Biochemist: Which surface of the target, an FHA domain-containing protein from Actinomycetota, does this nanobody cover?

Structural biologist: A leucine-rich helical patch, bordered by charged residues and a glycine- and proline-containing loop. All structures and binding changes here are computed, not measured.

Biochemist: The target sequence is: MAPYLDVRKAAGSELFALETDQMTLGSDAANDITVSDRKVSRVHAVLQRYSVGWFLRDLDSTNGTYIKGVRLSSVHQLRHGDEIRVGDTTVVYRDPATISDPHRTLVTEPPPELTRREREVLIVLCRPLLSGGPFVEPASVRQMAKQLHVTEAAIKDHLGNLYRKFEIEGTGERRRLRLANEVLERGALTVAELRDGDAGTAT

The starting nanobody is: QVQLVESGGGLVQAGGSLRLSCAASGSISRYLQTGWYRQAPGKQRELVAAIRRLVPTYYADSVKGRFTLSRDNAKNTVYLQMNSLKPEDTAVYYCNVNGSDEYWGQGTQVTVSS

Predicted structure:
Amino acid sequence: MAPYLDVRKAAGSELFALETDQMTLGSDAANDITVSDRKVSRVHAVLQRYSVGWFLRDLDSTNGTYIKGVRLSSVHQLRHGDEIRVGDTTVVYRDPATISDPHRTLVTEPPPELTRREREVLIVLCRPLLSGGPFVEPASVRQMAKQLHVTEAAIKDHLGNLYRKFEIEGTGERRRLRLANEVLERGALTVAELRDGDAGTAT
Amino acid sequence: QVQLVESGGGLVQAGGSLRLSCAASGSISRYLQTGWYRQAPGKQRELVAAIRRLVPTYYADSVKGRFTLSRDNAKNTVYLQMNSLKPEDTAVYYCNVNGSDEYWGQGTQVTVSS
Repeated sequence: MAPYLDVRKAAGSELFALETDQMTLGSDAANDITVSDRKVSRVHAVLQRYSVGWFLRDLDSTNGTYIKGVRLSSVHQLRHGDEIRVGDTTVVYRDPATISDPHRTLVTEPPPELTRREREVLIVLCRPLLSGGPFVEPASVRQMAKQLHVTEAAIKDHLGNLYRKFEIEGTGERRRLRLANEVLERGALTVAELRDGDAGTAT
Repeated sequence: QVQLVESGGGLVQAGGSLRLSCAASGSISRYLQTGWYRQAPGKQRELVAAIRRLVPTYYADSVKGRFTLSRDNAKNTVYLQMNSLKPEDTAVYYCNVNGSDEYWGQGTQVTVSS
């Protein structure tokens, strides 16, 4: 039996099974888990499954995501009975089976914790990979500097820190592609974040 | 390290079909791009078809509707089904993965006689 979310409403509960490895939560009907609440962002949070469990991450929502009254500032591993608050809505995580998940081929753990700035840099790096053309190229340092309104030296500093954080080896241009590949493989960014207009362009 | 071994090339008459296989020594589903290039004598190498992580499968205009790329993740194998072959499809076909690193197969010859 898969874990599920119990979205509590005044008239009762709506249950959403966690059936895929990545599920979005928000007020927009296109989310996997729709929360009809005016204080909930259109794409508010994401739930991601790893071999060690399910994790919740706030997607820079307007009003934040709370567990036990504490605003999430980083990815949080969900435990049975966790009460998640988004807007005025309470969502309860339930895991009736505590073991024996057949998803043994999953990435073992979530990627390293990212600051908001690091996430913005990675989004700009990876966004060109959404193009339909024949080339597999992440953003150049010059393109990133332009989009983030910083110097190329600042971009190189950010990239250097990210190479260390993701343990990216080597030198030269391939490092940006290796970083982009690792970021996407480990789920550090979602497709939703890459397609979100320029909401993450400010510091 | 990933080793790529192509098979399934050969001589075929125009209008015929071939299925190319590319067996990988390790997981290929994690790469940003996996697919096939081809190179005819005296021509530049061109991307024929590729499975890509974030976007639909790419096909070169010259092969759309005739070629189908598929992947079997359990076997770490990529297939290129080539139907309605033309003499212009004559080339060496190379399996390629690209992402964290880039790897190439040794190539397999496809010859389409008129």

Numbering runs sequentially along each chain, not by antibody convention. Binder Leu32 contacts target Val136, Leu177 and Asn181, while binder Glu102 pairs with target Arg174. Can L32Y+E102W out-bind the starting design?

Structural biologist: No, it is predicted to fall short, so the start remains the running best. No reliable pose emerges. Removing the salt bridge may hurt, but neither substitution is isolated.

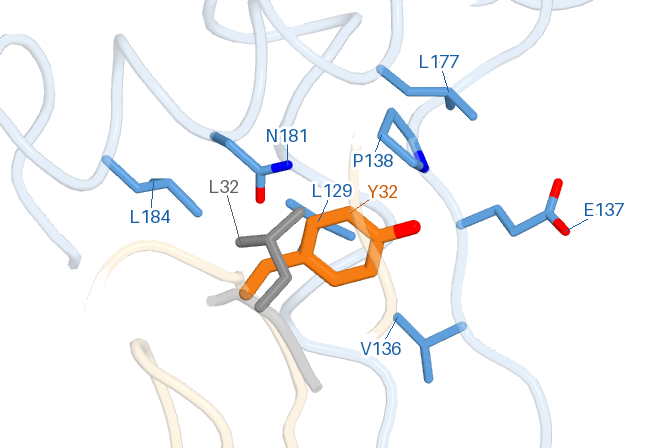
L32Y near target Val136, Leu177 and Asn181, with the old side chain gray, the new orange and target residues blue. Throughout, dashed lines are the polar contacts of just the one model drawn; the text goes by what most predictions agree on, which may be fewer bonds.

Biochemist: In CDR2, Arg53 rests against target Leu184. Would R53W be a step backward?

Structural biologist: No, a predicted step forward, and it is kept. Trp53 spans target Asn181, Leu184 and Glu185, while neighboring loop contacts shift. Its broad ring probably covers the helix better than flexible arginine.

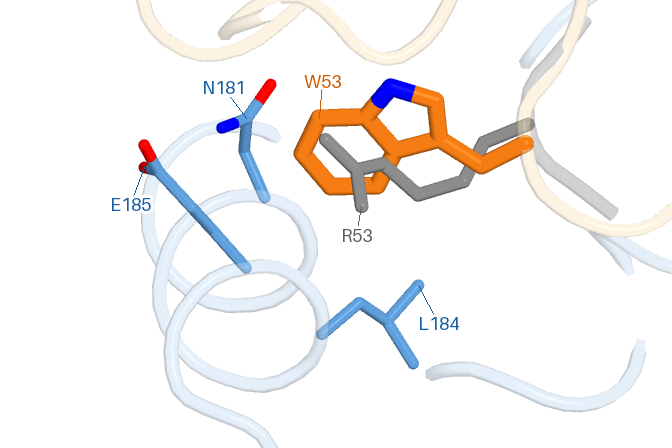
R53W beside target Asn181, Leu184 and Glu185.

Biochemist: In CDR3, Ser100 hydrogen-bonds to target Arg178 and Asn181, and Asp101 forms a salt bridge with that arginine. How would S100T+D101W change the interaction?

Structural biologist: It would greatly weaken predicted binding. The mutant's placement is uncertain, though lost charge pairing or crowding could be responsible.

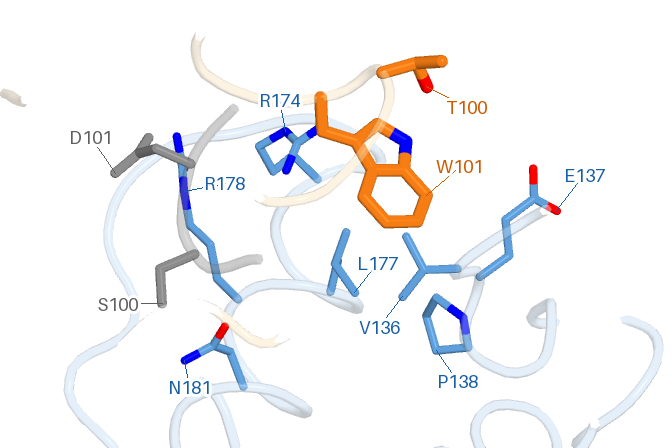
S100T+D101W overlaid on the earlier pose, near target Arg178 and Asn181.

Biochemist: Binder Leu32 touches target Val136, Leu177 and Asn181; binder Leu54 touches target Leu129, Leu130, Leu184 and Leu194. Does L32F+L54F bind less well than the running best?

Structural biologist: No, it is modelled to bind better, and both substitutions carry forward. Phe32 meets target Leu129, Val136 and Leu177; Phe54 meets target Leu130, Leu184 and Val191. Together the rings may fill this hydrophobic surface better, outweighing contacts lost elsewhere.

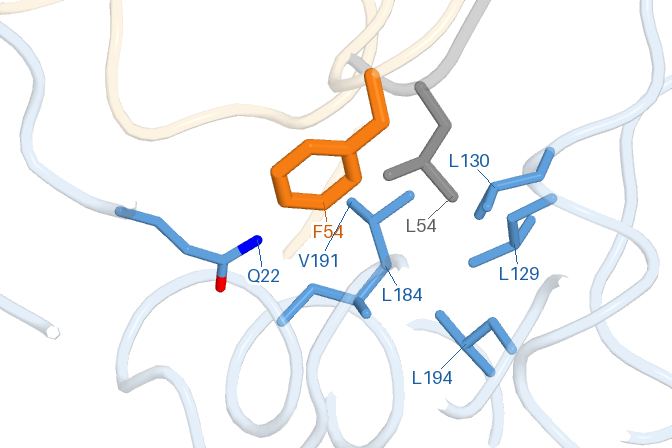
L54F among target Leu130, Leu184 and Val191.

Biochemist: Binder Trp53 covers target Asn181, Leu184 and Glu185, and binder Ser100 has a backbone hydrogen bond to target Arg178. What happens with W53L+S100W?

Structural biologist: Predicted binding gets much weaker, with no convincing pose. Leucine may cover too little helix, or tryptophan may not fit where serine sits.

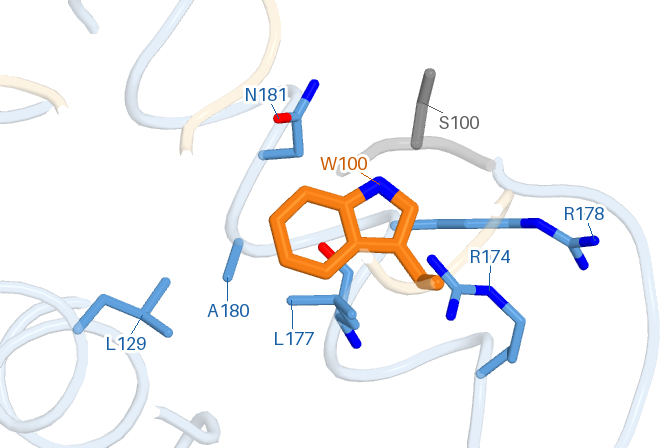
S100W overlaid on the earlier pose, near target Arg178 and Asn181.

Biochemist: Binder Phe54 nestles against target Leu130, Leu184 and Val191, and binder Ser100 bonds to target Arg178. Is F54P+S100D expected to keep, gain or lose binding?

Structural biologist: It is expected to lose a great deal. The new contacts are uncertain, but proline removes the aromatic ring and could distort CDR2; aspartate might also fit poorly.

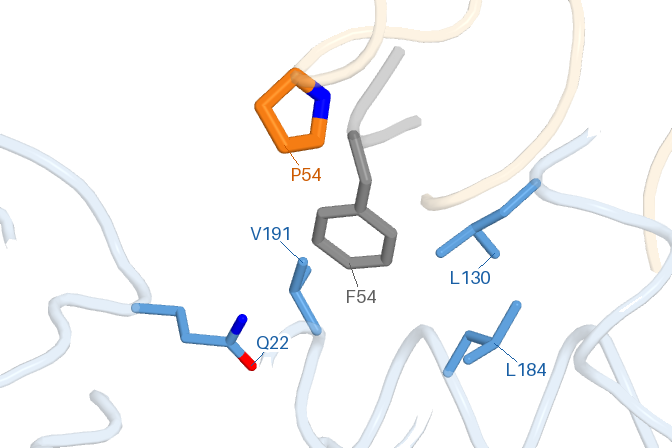
F54P overlaid on the earlier pose, near target Leu130, Leu184 and Val191.

Biochemist: W53R restores arginine where the binder's tryptophan lies across target Asn181, Leu184 and Glu185. Can this mutant out-bind the running best?

Structural biologist: No, it falls far short in the prediction. Arg53 only grazes target Leu184 and Glu185, and binder Arg30 and Phe32 lose their backbone hydrogen bonds to target Asn181. Tryptophan therefore seems to help seat CDR1 too.

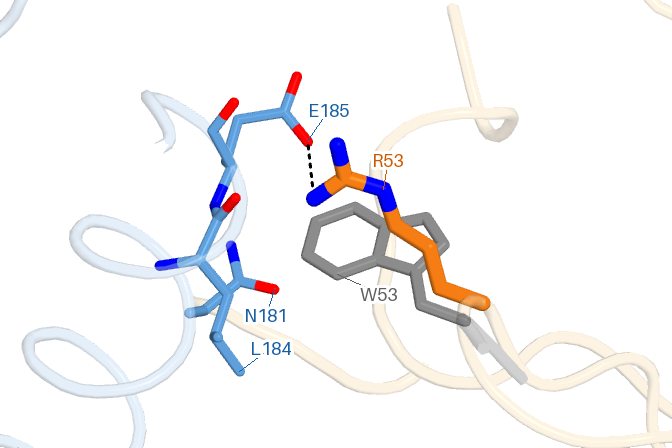
W53R beside target Asn181, Leu184 and Glu185.

Biochemist: In CDR1, Phe32 sits against target Leu129, Val136 and Leu177. Would F32R be a step backward?

Structural biologist: Yes, computed binding worsens sharply, and no dependable arrangement emerges. Burying a charge among those hydrophobic side chains is probably costly.

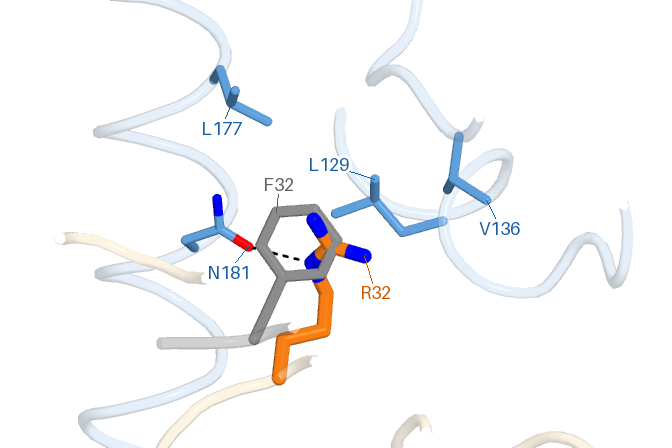
F32R among target Leu129, Val136 and Leu177.

Biochemist: In CDR3, Asn98 hydrogen-bonds to target Arg174. How would N98V change the interaction?

Structural biologist: It would weaken it, by the prediction. Val98 makes no lasting target contact. Its side chain cannot accept arginine's hydrogen bond, which likely explains the loss.

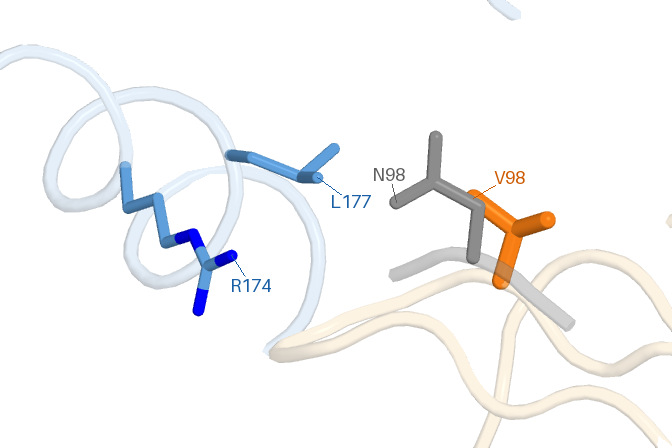
N98V near target Arg174 and Leu177.

Biochemist: In CDR2, Val55 touches target Leu130. Does V55I bind less well than the running best?

Structural biologist: No, about as well in the model, so valine stays. Ile55 touches the same leucine, and binder Gln33 regains contact with target Val136. The extra carbon apparently adds little.

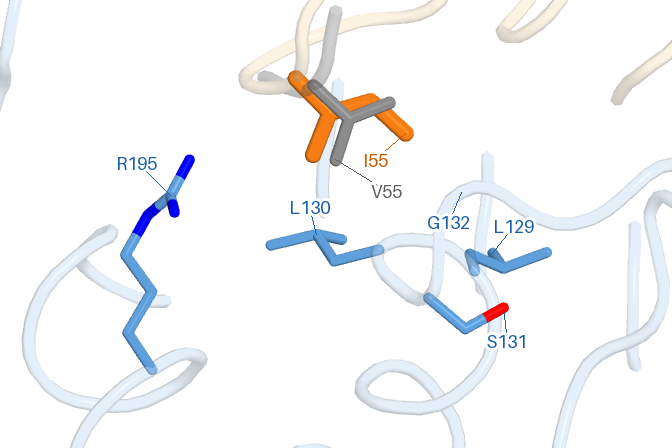
V55I beside target Leu130.

Biochemist: Binder Tyr31 brushes target Asn181, while binder Phe32 contacts target Leu129, Val136 and Leu177. What happens with Y31V+F32Y?

Structural biologist: Predicted binding gets much weaker. Val31 stays marginal; Tyr32 keeps the ring contacts and hydrogen-bonds to target Val136's backbone. Binder Asp101 gains a backbone bond to target Arg174, but binder Arg30 loses its salt bridge with target Glu185. That loss, or burying a hydroxyl, may matter, though the contacts hardly explain so large a drop.

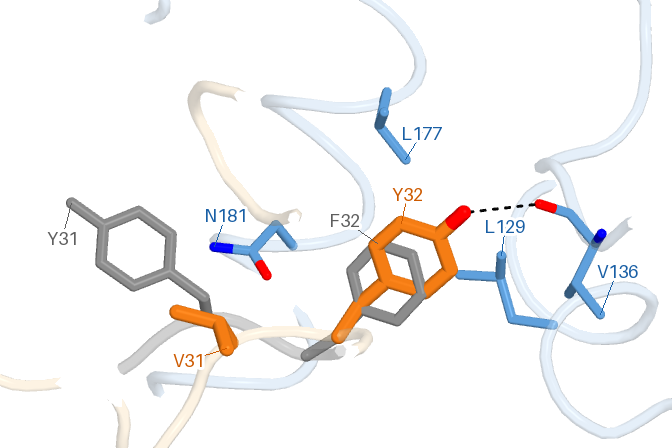
Y31V+F32Y near target Leu129, Val136, Leu177 and Asn181.

Biochemist: Back to binder Val55, against target Leu130. Should V55T keep, gain or lose binding?

Structural biologist: It is predicted to gain, and becomes the running best. Thr55 still touches that leucine, while binder Arg30 stops packing against target Glu185. The contacts don't explain the gain; perhaps a hydroxyl suits a partly exposed position.

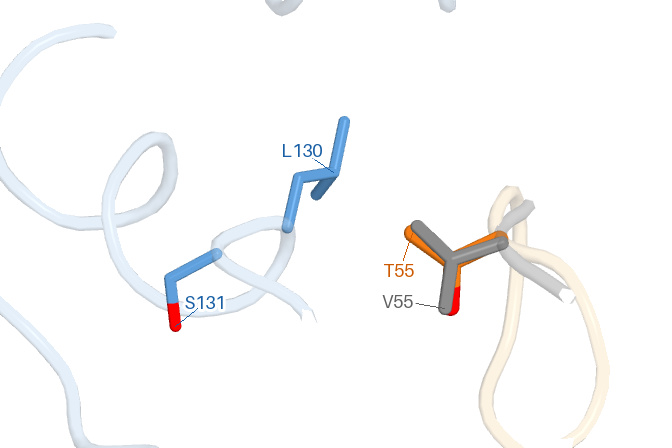
V55T beside target Leu130 and Ser131.

Biochemist: Binder Phe54 contacts target Leu130, Leu184 and Val191, and binder Glu102 pairs with target Arg174. Can F54S+E102G out-bind the running best?

Structural biologist: No, it is predicted to fall far short, without a trustworthy pose. It gives up both hydrophobic bulk and a salt bridge, and either could matter.

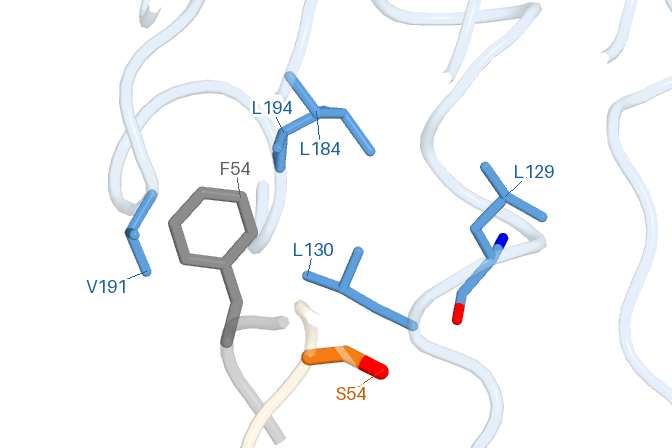
F54S overlaid on the earlier pose, near target Leu130, Leu184 and Val191.

Biochemist: Would W53T, replacing the binder's ring over target Asn181, Leu184 and Glu185, be a step backward?

Structural biologist: Yes, modelled binding worsens greatly. Thr53 has no persistent contact with the target, probably because it is too short to reach the helix.

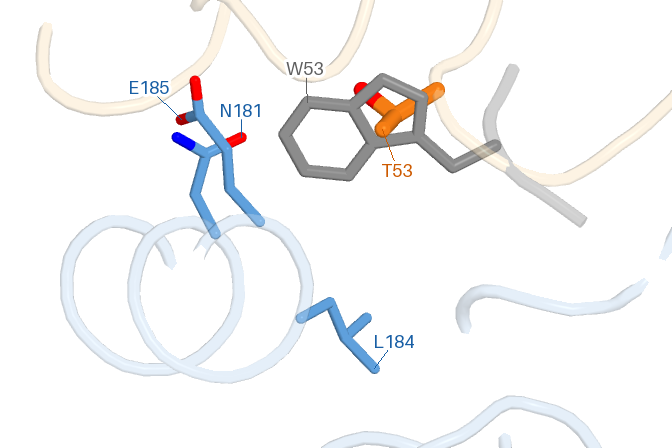
W53T near target Asn181, Leu184 and Glu185.

Biochemist: In CDR1, Arg30 makes a backbone hydrogen bond to target Asn181, which binder Tyr31 only skims. How would R30H+Y31Q change the interaction?

Structural biologist: It would strengthen predicted binding, and both substitutions are kept. His30 retains the backbone bond and also packs against and hydrogen-bonds to target Glu185; Gln31 remains peripheral. The glutamate contact may help, but the substitutions' effects cannot be separated.

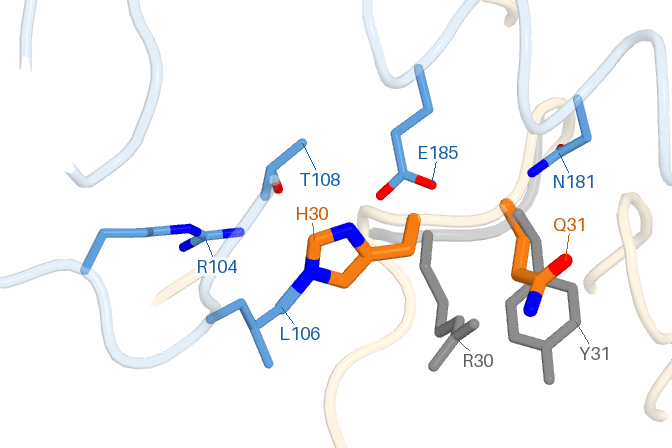
R30H+Y31Q near target Asn181 and Glu185.

Biochemist: Binder Ser29 has no stable target contact, whereas binder Tyr58 lies against target Gly133 and Pro134. Does S29G+Y58L bind less well than the running best?

Structural biologist: Yes, far less well in the prediction, and its placement is unclear. Leucine may be a poor substitute for a flat ring against proline, and glycine may loosen CDR1.

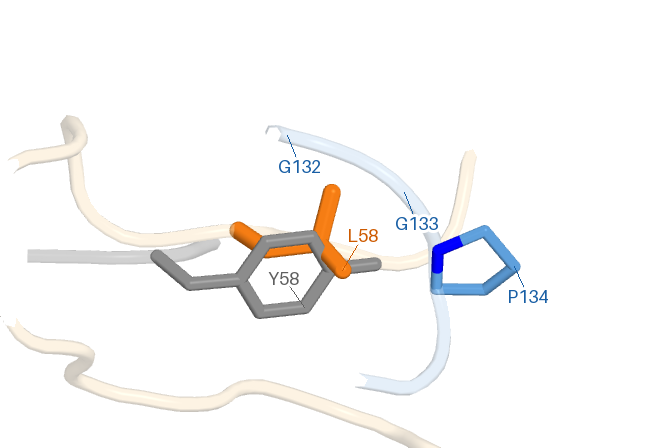
Y58L beside target Gly132, Gly133 and Pro134.

Biochemist: Binder Gln31 grazes target Asn181, and binder Phe54 meets target Leu130, Leu184 and Val191. What happens with Q31H+F54W?

Structural biologist: Computed binding gets weaker. His31 stays marginal. Trp54 keeps those contacts, reaches target Thr190 and Leu194, and makes a backbone bond to target Arg195, but binder Phe32 loses touch with target Leu184. The larger ring may disturb neighboring packing, though histidine could contribute.

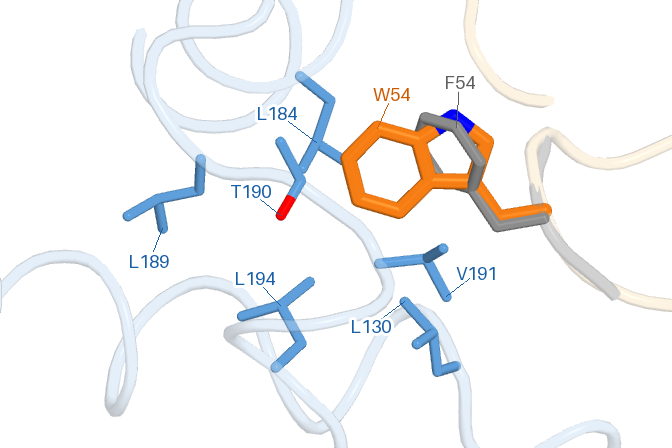
F54W among target Leu130, Leu184, Thr190, Val191 and Leu194.

Biochemist: Which design is best overall?

Structural biologist: The one carrying R30H+Y31Q+L32F+R53W+L54F+V55T, with a confidently modelled interface and far better predicted binding than the start. Its sequence is: QVQLVESGGGLVQAGGSLRLSCAASGSISHQFQTGWYRQAPGKQRELVAAIRWFTPTYYADSVKGRFTLSRDNAKNTVYLQMNSLKPEDTAVYYCNVNGSDEYWGQGTQVTVSS

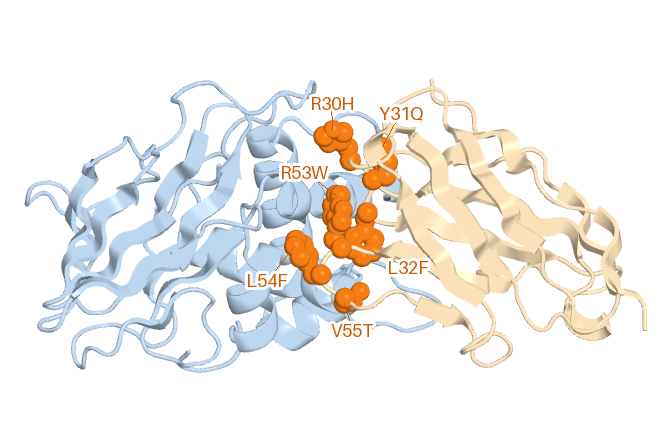
The final complex, with the target pale blue, the binder pale orange and side chains that differ from the start as orange spheres.

Biochemist: What does this target want from a binder?

Structural biologist: The predictions favor an aromatic center. The clearest case is binder Trp53 across target Asn181, Leu184 and Glu185, where arginine and threonine both do much worse. Binder Phe32 and Phe54, favored as a pair, cover the target's leucines and valines.

Around that center, they favor threonine at binder position 55, His30 together with Gln31 near target Asn181 and Glu185, and retaining Tyr58 against the target's loop. CDR3 is best left polar and acidic, with Asn98 and Glu102 facing target Arg174, and a small Ser100 and Asp101 facing target Arg178.

They argue against arginine at binder position 32 and valine at 98. Less certainly, because the evidence comes from paired substitutions, they disfavor tyrosine at 32, proline, serine or tryptophan at 54, and removing CDR3's acids. Extra contacts alone do not guarantee better predicted binding.